Fitting a miniprotein to a PRC-barrel surface

A site that mixes exposed hydrocarbon, acidic side chains and the edge of a β-strand poses a chemical problem: a binder must cover the oily groups while leaving the polar ones satisfied, either by a partner or by water. The target here, a PRC-barrel domain-containing protein from Bacillota, offers such a site.

Target sequence: MQFCEFCEKEVISVRDCRKLGNVYDMEFDACSGCICKLIVREHSGLLGFLCCGEETTVPYSKIKQIGSDIILVDL

Starting binder, 70 residues: SNHLPPKVRLPKKIKSVREAQARKRFVQAVVDFLEAKLAADDDDDDAEMRMRISLMKSYIRMLERIIANN

Computed backbone of the complex, before any changes:
């Protein structure tokens, strides 16, 4: 899987079916190679320009599914 | 004894060629370590590890393009 393809996926909350945004950063455990968390940044329309869109940290344990176009998270 | 930093970050946005070079060296060291670990381990559940390594290698290629274009 290409890094750019991963970042193009939309992150969606299963709790309220809201779009949380796209992956902006991710953290790996260097020793195990496991994903620790994703940092998801909303590309919100009005405030995304100057106020830096909201950032959501998604622990790996909260990732429910990584699909072709969507990452489902339990937040 | 192995003394890699415990965490590695892969931010999408890279601010400078200097940052790209530094991050490439760090992520490459992590990839080299994980590949050596994978080669030494006969475990048959390596598919996710290979996918994670592939993701990191793709990230390195992105950094190389940033470096080459400046």
């Amino acid at each position: 899987m290409q890094f750019c393809e991963f970042c193009e996926k939309e992150v969606i909350s299963v709790r309220d079916c809201r779009k949380l945004g796209n992956v902006y950063d991710m953290e790996f455990d260097a020793c195990s190679g496991c994903i620790c968390k994703l940092i998801v940044r909303e590309h919100s329309g009005l405030l995304g320009f100057l106020c830096c869109g909201e950032e959501t940290t998604v622990p790996y344990s909260k990732i429910k599914q990584i699909g072709s176009d969507i990452i489902l998270v339990d937040l | 004894s192995n003394h890699l930093p415990p965490k590695v970050r892969l931010p999408k946005k890279i601010k400078s060629v200097r940052e790209a070079q530094a991050r490439k060296r760090f992520v490459q060291a992590v990839v080299d370590f994980l590949e050596a670990k994978l080669a030494a381990d006969d475990d048959d559940d390596d598919a996710e590890m290979r996918m994670r390594i592939s993701l990191m290698k793709s990230y390195i290629r992105m950094l190389e393009r940033i470096i080459a274009n400046n």

All structures are models, and every effect on binding is estimated from them without experimental testing.

In the starting model, the binder's strand pairs with the target's backbone between Tyr24 and Ala30. The binder's first helix lies against the target loop around Cys31, and its second helix covers target Met1, Phe3, Phe6 and Phe28. Each mutant carries one or two swaps and is compared with the incumbent, the best design up to that point.

(1) M56D is predicted to destabilize the complex severely. Met56, in the binder's second helix, packs against target Phe28, whereas the aspartate mutant has no reliable docked arrangement. Pressing a carboxylate against an aromatic ring probably costs hydration and returns little.

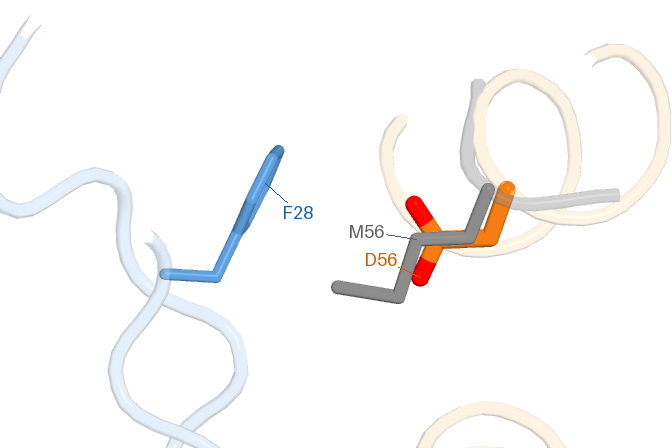
M56D near target Phe28, overlaid on the incumbent's pose, with the old side chain gray, the new one orange and target residues blue. These views use one predicted model apiece and draw its polar contacts as dashes; a bond that most other predictions lack is treated as absent in the text.

(2) P11L with S54F leaves predicted binding greatly reduced. In the incumbent, Pro11 of the binder's strand rests on target Asp25, and Ser54 of the second helix just grazes target Met1. The mutant cannot be placed with confidence. Lost proline rigidity or crowding by the phenyl ring could be responsible, but the two cannot be separated.

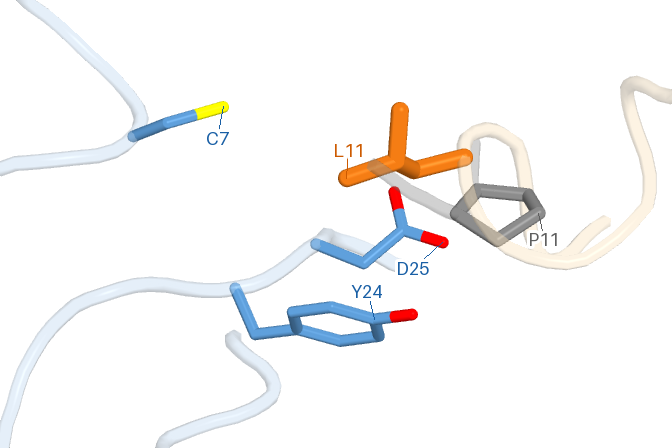
P11L with target Cys7, Tyr24 and Asp25.

(3) S58L is expected to hurt badly. From the second helix, Ser58 packs against target Gln2 and Phe3, hydrogen-bonding to Gln2 and to the Phe3 backbone. Leucine is larger and lacks a hydroxyl, and its complex is too uncertain to interpret. The position appears to suit a small polar group.

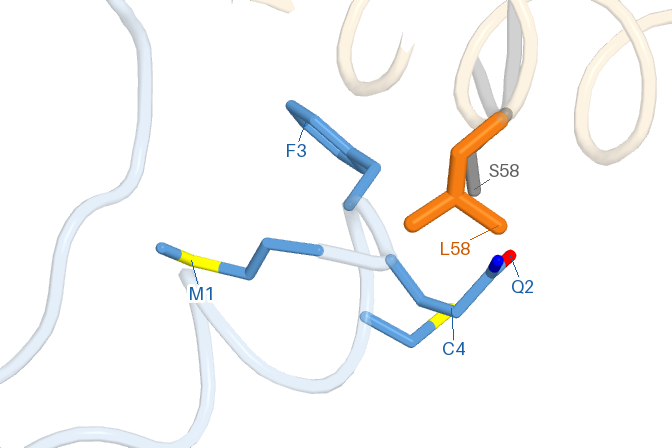
S58L overlaid on the incumbent's pose, beside target Met1, Gln2, Phe3 and Cys4.

(4) K13Y with F33H outperforms the starting design in silico and becomes the incumbent. Tyr13, in the loop after the strand, packs on target Tyr24 as lysine did. His33, in the first helix, keeps phenylalanine's contact with target Cys31 and adds a hydrogen bond to its backbone. Binder Arg9 also settles against target Asp25. A ring that can hydrogen-bond plausibly suits an exposed loop, although either swap could supply the gain.

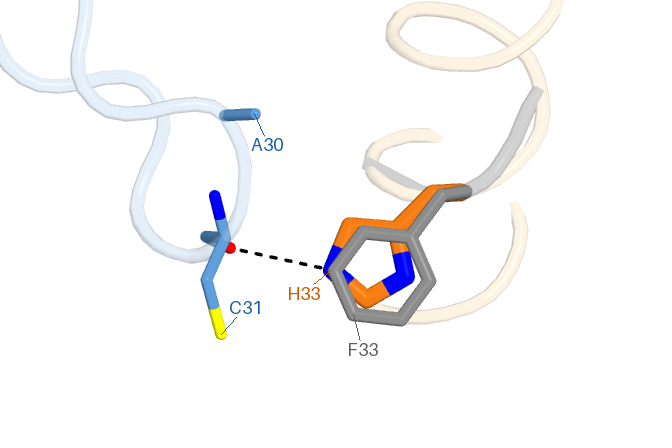
F33H with target Ala30 and Cys31.

(5) P6R with K12W is predicted to diminish binding. Both lie in binder loops flanking the strand. Arg6 retains the backbone hydrogen bond to target Ala30, while Trp12 retains the one to target Tyr24 and packs, like lysine, on target Phe3, Cys7 and Tyr24. These unchanged contacts do not explain the loss.

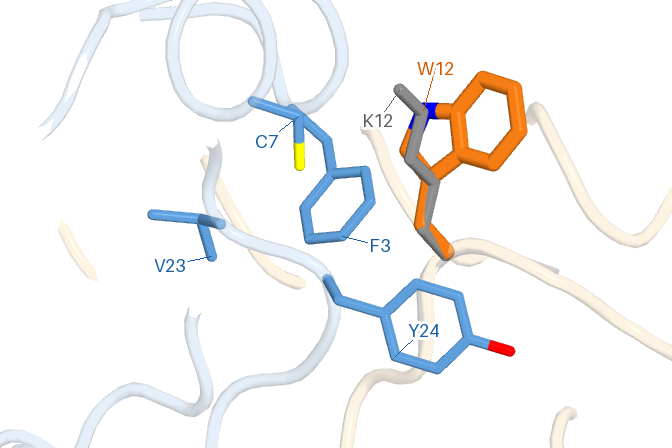
K12W with target Phe3, Cys7, Val23 and Tyr24.

(6) R52N is predicted to boost binding and is carried forward. Arg52, in the second helix, packs on target Phe28 and Cys34; asparagine keeps the Phe28 contact and hydrogen-bonds to the backbone of target Gly33. Binder Glu48 gains a hydrogen bond to target Tyr60, and binder Ser54 one to the target's Met1 backbone, though binder Leu55 loses target Phe3 and Met26. The short amide seems to let the helix seat more favorably.

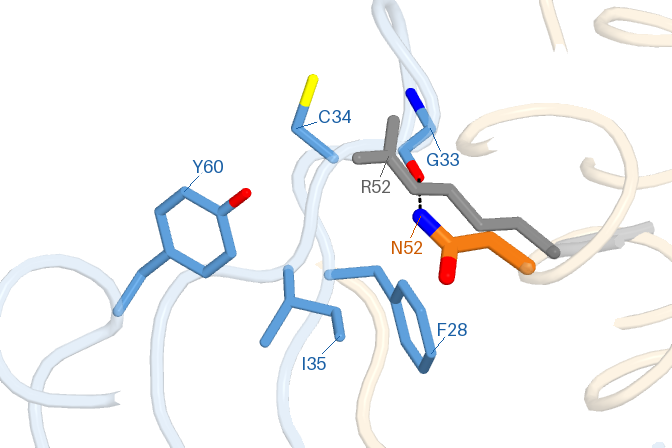
R52N with target Phe28, Gly33, Cys34, Ile35 and Tyr60.

(7) P6S with L55I leaves predicted binding essentially unchanged, so the incumbent stays. Ser6 preserves the backbone bond to target Ala30. In the second helix, Leu55 touches target Met1 and Phe6, whereas Ile55 touches Met1 and Phe3 and forms a backbone bond with Met1. Binder Lys7 gains a salt bridge to target Asp29, but Ser58 loses its bond to target Gln2 and Leu10 its packing on target Met26. Gains and losses may cancel.

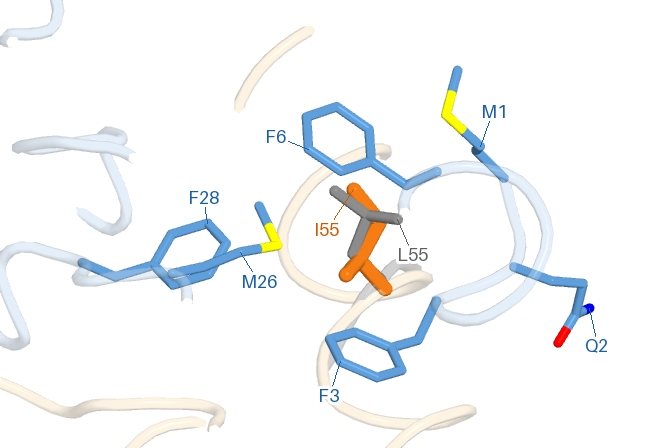
L55I with target Met1, Phe3, Phe6, Met26 and Phe28.

(8) P6S with A22R performs on a par with the incumbent in silico and is set aside. Position 22, in the first helix, has no persistent target contact as either residue. Ser6 again keeps the bond to target Ala30, which involves only main-chain atoms and evidently does not require proline.

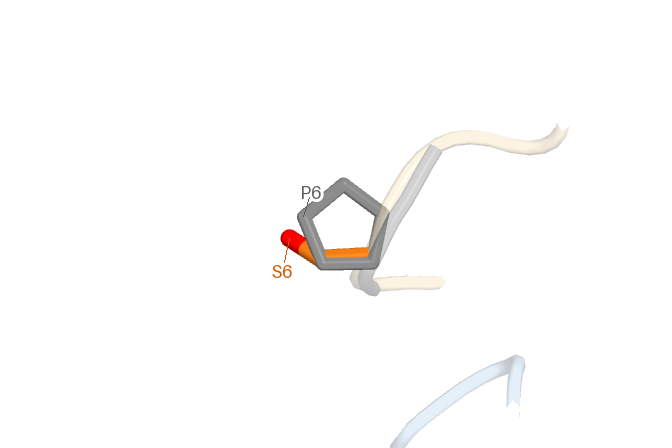
P6S, with no target residue near enough to draw.

(9) Y13V with L55I is expected neither to help nor to hurt, and is not kept. Valine replaces tyrosine against target Tyr24, suggesting that an aromatic ring is dispensable there. Ile55 again bonds to the target's Met1 backbone and adds target Phe3 and Met26 to leucine's packing partners, while binder Leu10 and Ser58 shed contacts. A wider reach need not mean stronger predicted binding.

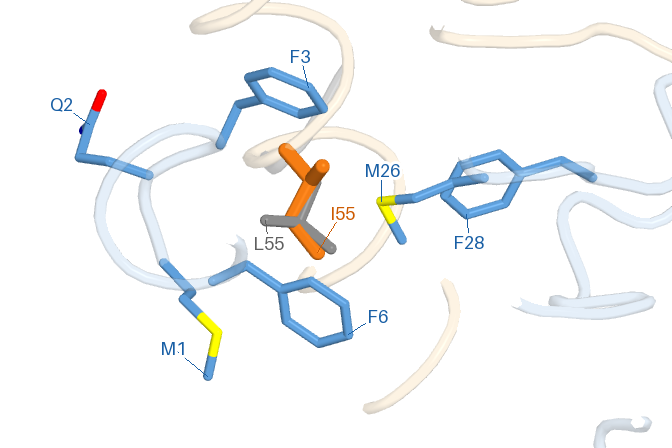
L55I with target Met1, Gln2, Phe3, Phe6 and Met26.

(10) R9H with S58T makes no clear difference to predicted binding, and the incumbent stands. On the strand, Arg9 forms salt bridges with target Asp25 and Glu27 but sits near the like charge of target Lys37. Histidine hydrogen-bonds to both acids and avoids that repulsion, perhaps an even trade. Thr58 loses the bond to target Gln2 but keeps the one to the target's Phe3 backbone.

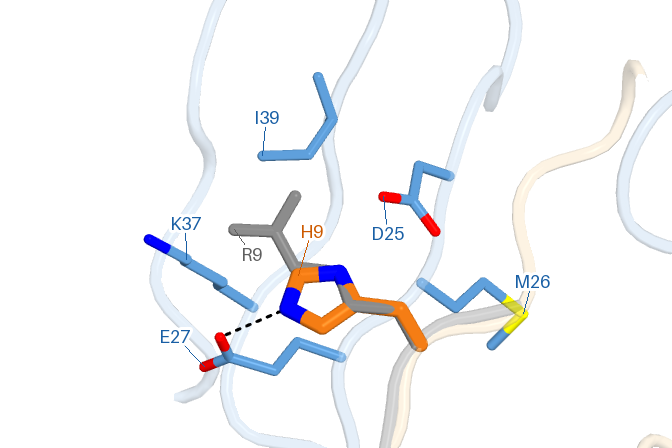
R9H with target Asp25, Glu27 and Lys37.

(11) S58V underperforms by a wide margin in silico. Valine still packs on target Gln2 and Phe3 but makes neither of serine's hydrogen bonds, and binder Ser54 and Leu55 lose their hold on target Met1. Valine is nearly the same shape as threonine, which is tolerated alongside R9H, while leucine also fares poorly. The likely requirement is therefore a hydroxyl that satisfies the target's Phe3 backbone.

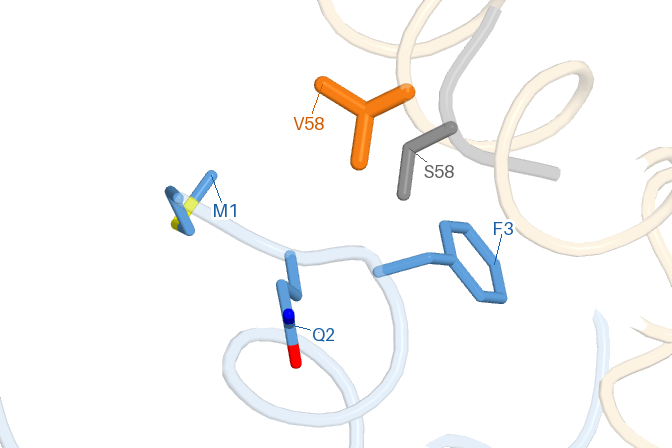
S58V with target Met1, Gln2 and Phe3.

(12) V8I with Y59F is predicted to stabilize the complex, giving a new incumbent. Ile8 keeps the strand's backbone bond to target Phe28 but loses valine's packing there. Phe59, in the second helix, covers target Phe3 as tyrosine did, while binder Pro11 and Lys12 lose packing on target Asp25 and Phe3, respectively. Both swaps add hydrophobic character, but the contacts do not account for the gain or assign it to either.

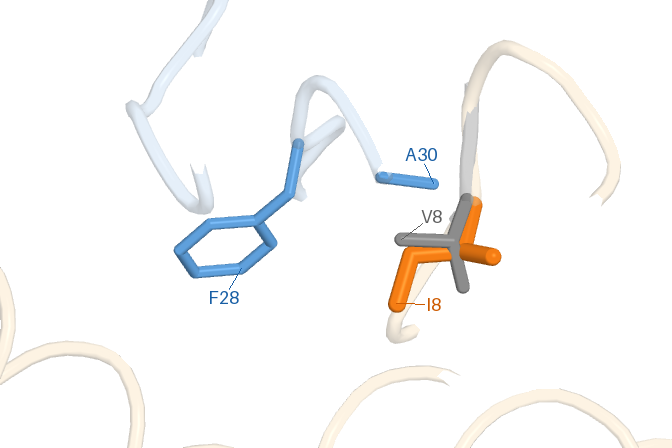
V8I with target Phe28 and Ala30.

(13) I8T with N52E is predicted to diminish binding drastically. In the incumbent, both positions adjoin target Phe28, and Asn52 bonds to the target's Gly33 backbone; the mutant yields no trustworthy pose. Threonine makes the strand more polar, and glutamate brings a charge while lacking asparagine's donor group. Either could be at fault.

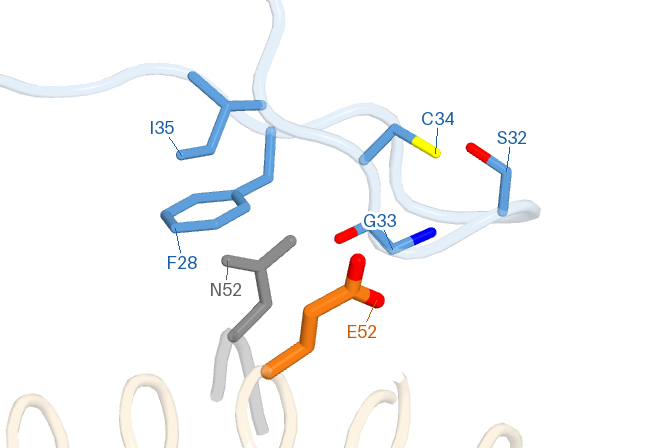
N52E overlaid on the incumbent's pose, near target Phe28, Gly33 and Cys34.

(14) With K7V and I8Y, predicted binding is sharply reduced. Lys7, on the strand, packs on target Glu27 and Cys36, whereas Val7 packs on Glu27 and Phe28. Tyr8 retains the backbone bond to Phe28, and binder Asn52 gains contact with target Ile35. The contacts offer no clear explanation, though removing a positive charge near an acid or accommodating a bulky ring may be costly.

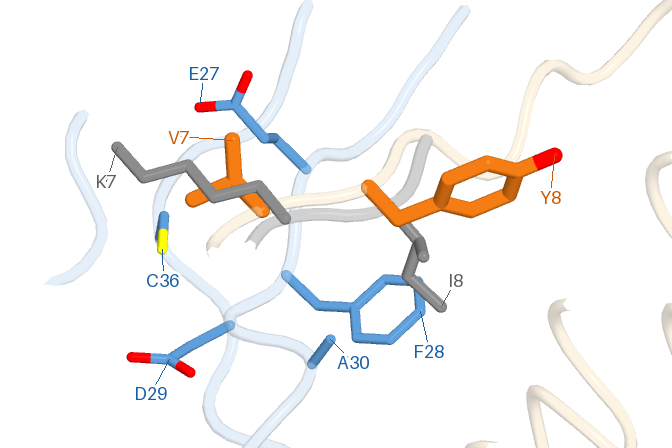
K7V and I8Y with target Glu27, Phe28, Asp29, Ala30 and Cys36.

(15) E48Q with M49I leaves predicted binding about level and is not adopted. In the second helix, Gln48 gives up glutamate's hydrogen bond and packing with target Tyr60, merely brushing target Ile35. Ile49 packs on target Gly33 and Cys34, where methionine only skims Ser32. The changes may offset each other, or both may matter little.

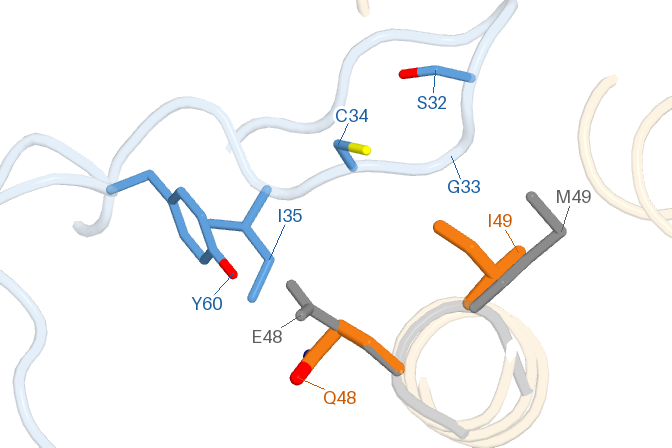
M49I and E48Q with target Ser32, Gly33, Cys34, Ile35 and Tyr60.

(16) K37L is predicted to have little effect, and lysine is retained. From the first helix, binder Lys37 hydrogen-bonds to the backbone of target Cys31, which leucine scarcely reaches. The bond appears expendable, perhaps because water can replace it.

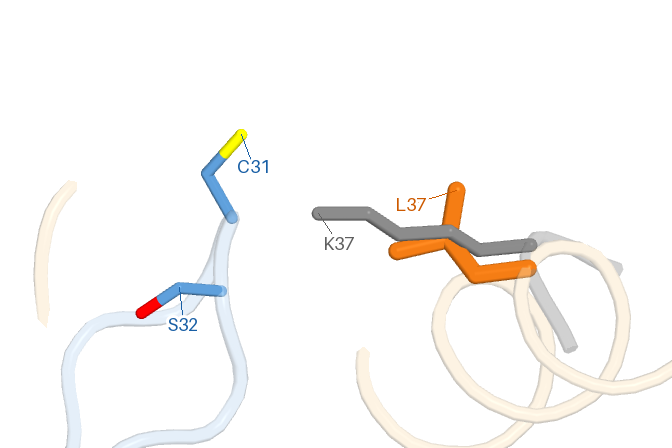
K37L with target Cys31 and Ser32.

(17) Q21R matches the incumbent in silico without replacing it. Neither glutamine nor arginine at this first-helix position makes lasting contact with the target, so the added charge has no evident partner.

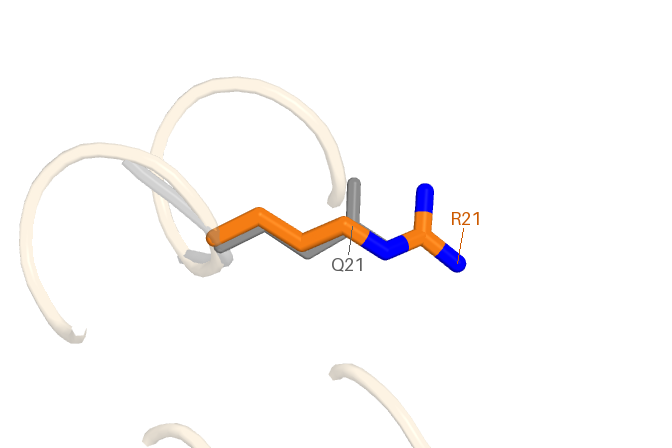
Q21R, with no target residue within drawing range.

(18) F59M is expected to hurt binding. Both side chains pack on target Phe3, so the contact itself survives. A flat, rigid ring probably complements that aromatic partner better than a flexible thioether does.

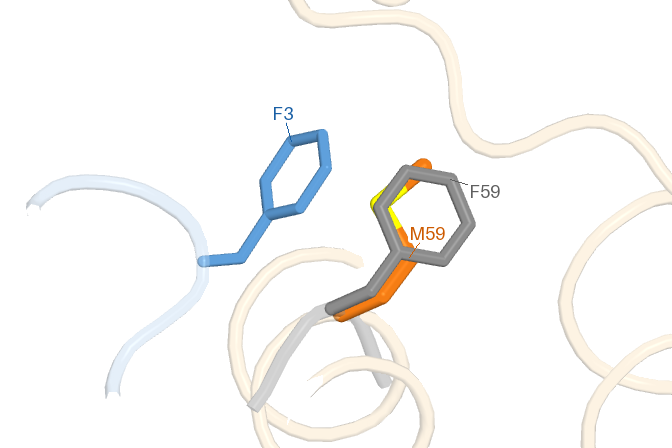
F59M with target Phe3.

(19) L10D with L55F is predicted to destabilize the complex strongly. Leu10, on the strand, packs on target Phe3 and Phe28 and pairs with the Met26 backbone, while binder Leu55 covers target Met1 and Phe6. No dependable pose emerges for the mutant. Aspartate would put a charge among aromatic rings and phenylalanine may overfill its space, but neither is tested alone.

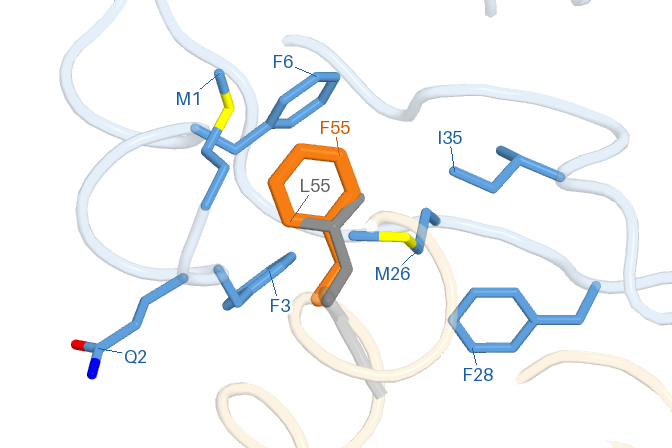
L55F with target Met1, Phe3, Phe6, Met26 and Phe28.

The best design overall is mutant 12, which carries V8I, K13Y, F33H, R52N and Y59F. Its predicted binding is greatly improved over the start, and its interface is modeled with confidence.

Final binder: SNHLPPKIRLPKYIKSVREAQARKRFVQAVVDHLEAKLAADDDDDDAEMRMNISLMKSFIRMLERIIANN

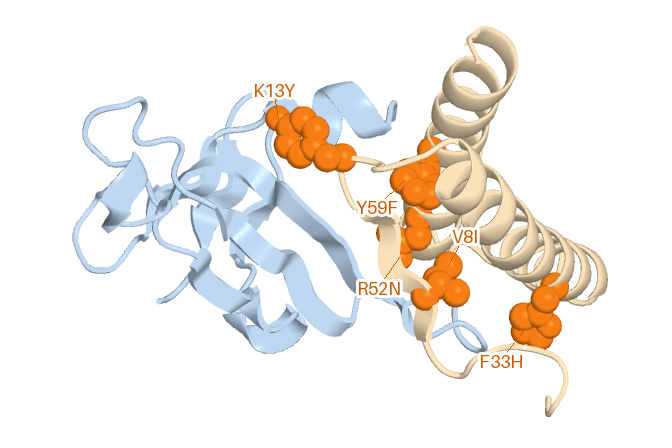
The final complex, with the target pale blue, the binder pale orange and side chains that differ from the start as orange spheres.

The predictions favor a binder that pairs with the target's strand edge and covers the adjacent hydrophobic patch. Binder positions 6, 8, 10 and 12 supply the backbone bonds, with isoleucine at 8 and a hydrogen-bonding side chain at 9 facing target Asp25 and Glu27. Leu10, leucine or isoleucine at 55, Met56 and an aromatic ring at 59 together cover target Met1, Phe3, Phe6 and Phe28.

Around this patch, the models favor compact polar groups directed at the target's backbone: a hydroxyl at binder position 58 for Phe3, asparagine at 52 for Gly33 and, less certainly, histidine at 33 for Cys31. Binder positions 13, 21, 22 and 37 appear more permissive. The predictions argue against aspartate at 56, purely aliphatic side chains at 58 and methionine at 59. On the weaker evidence of paired swaps, they also discourage acids at 10 and 52 and large rings at 8, 12, 54 and 55.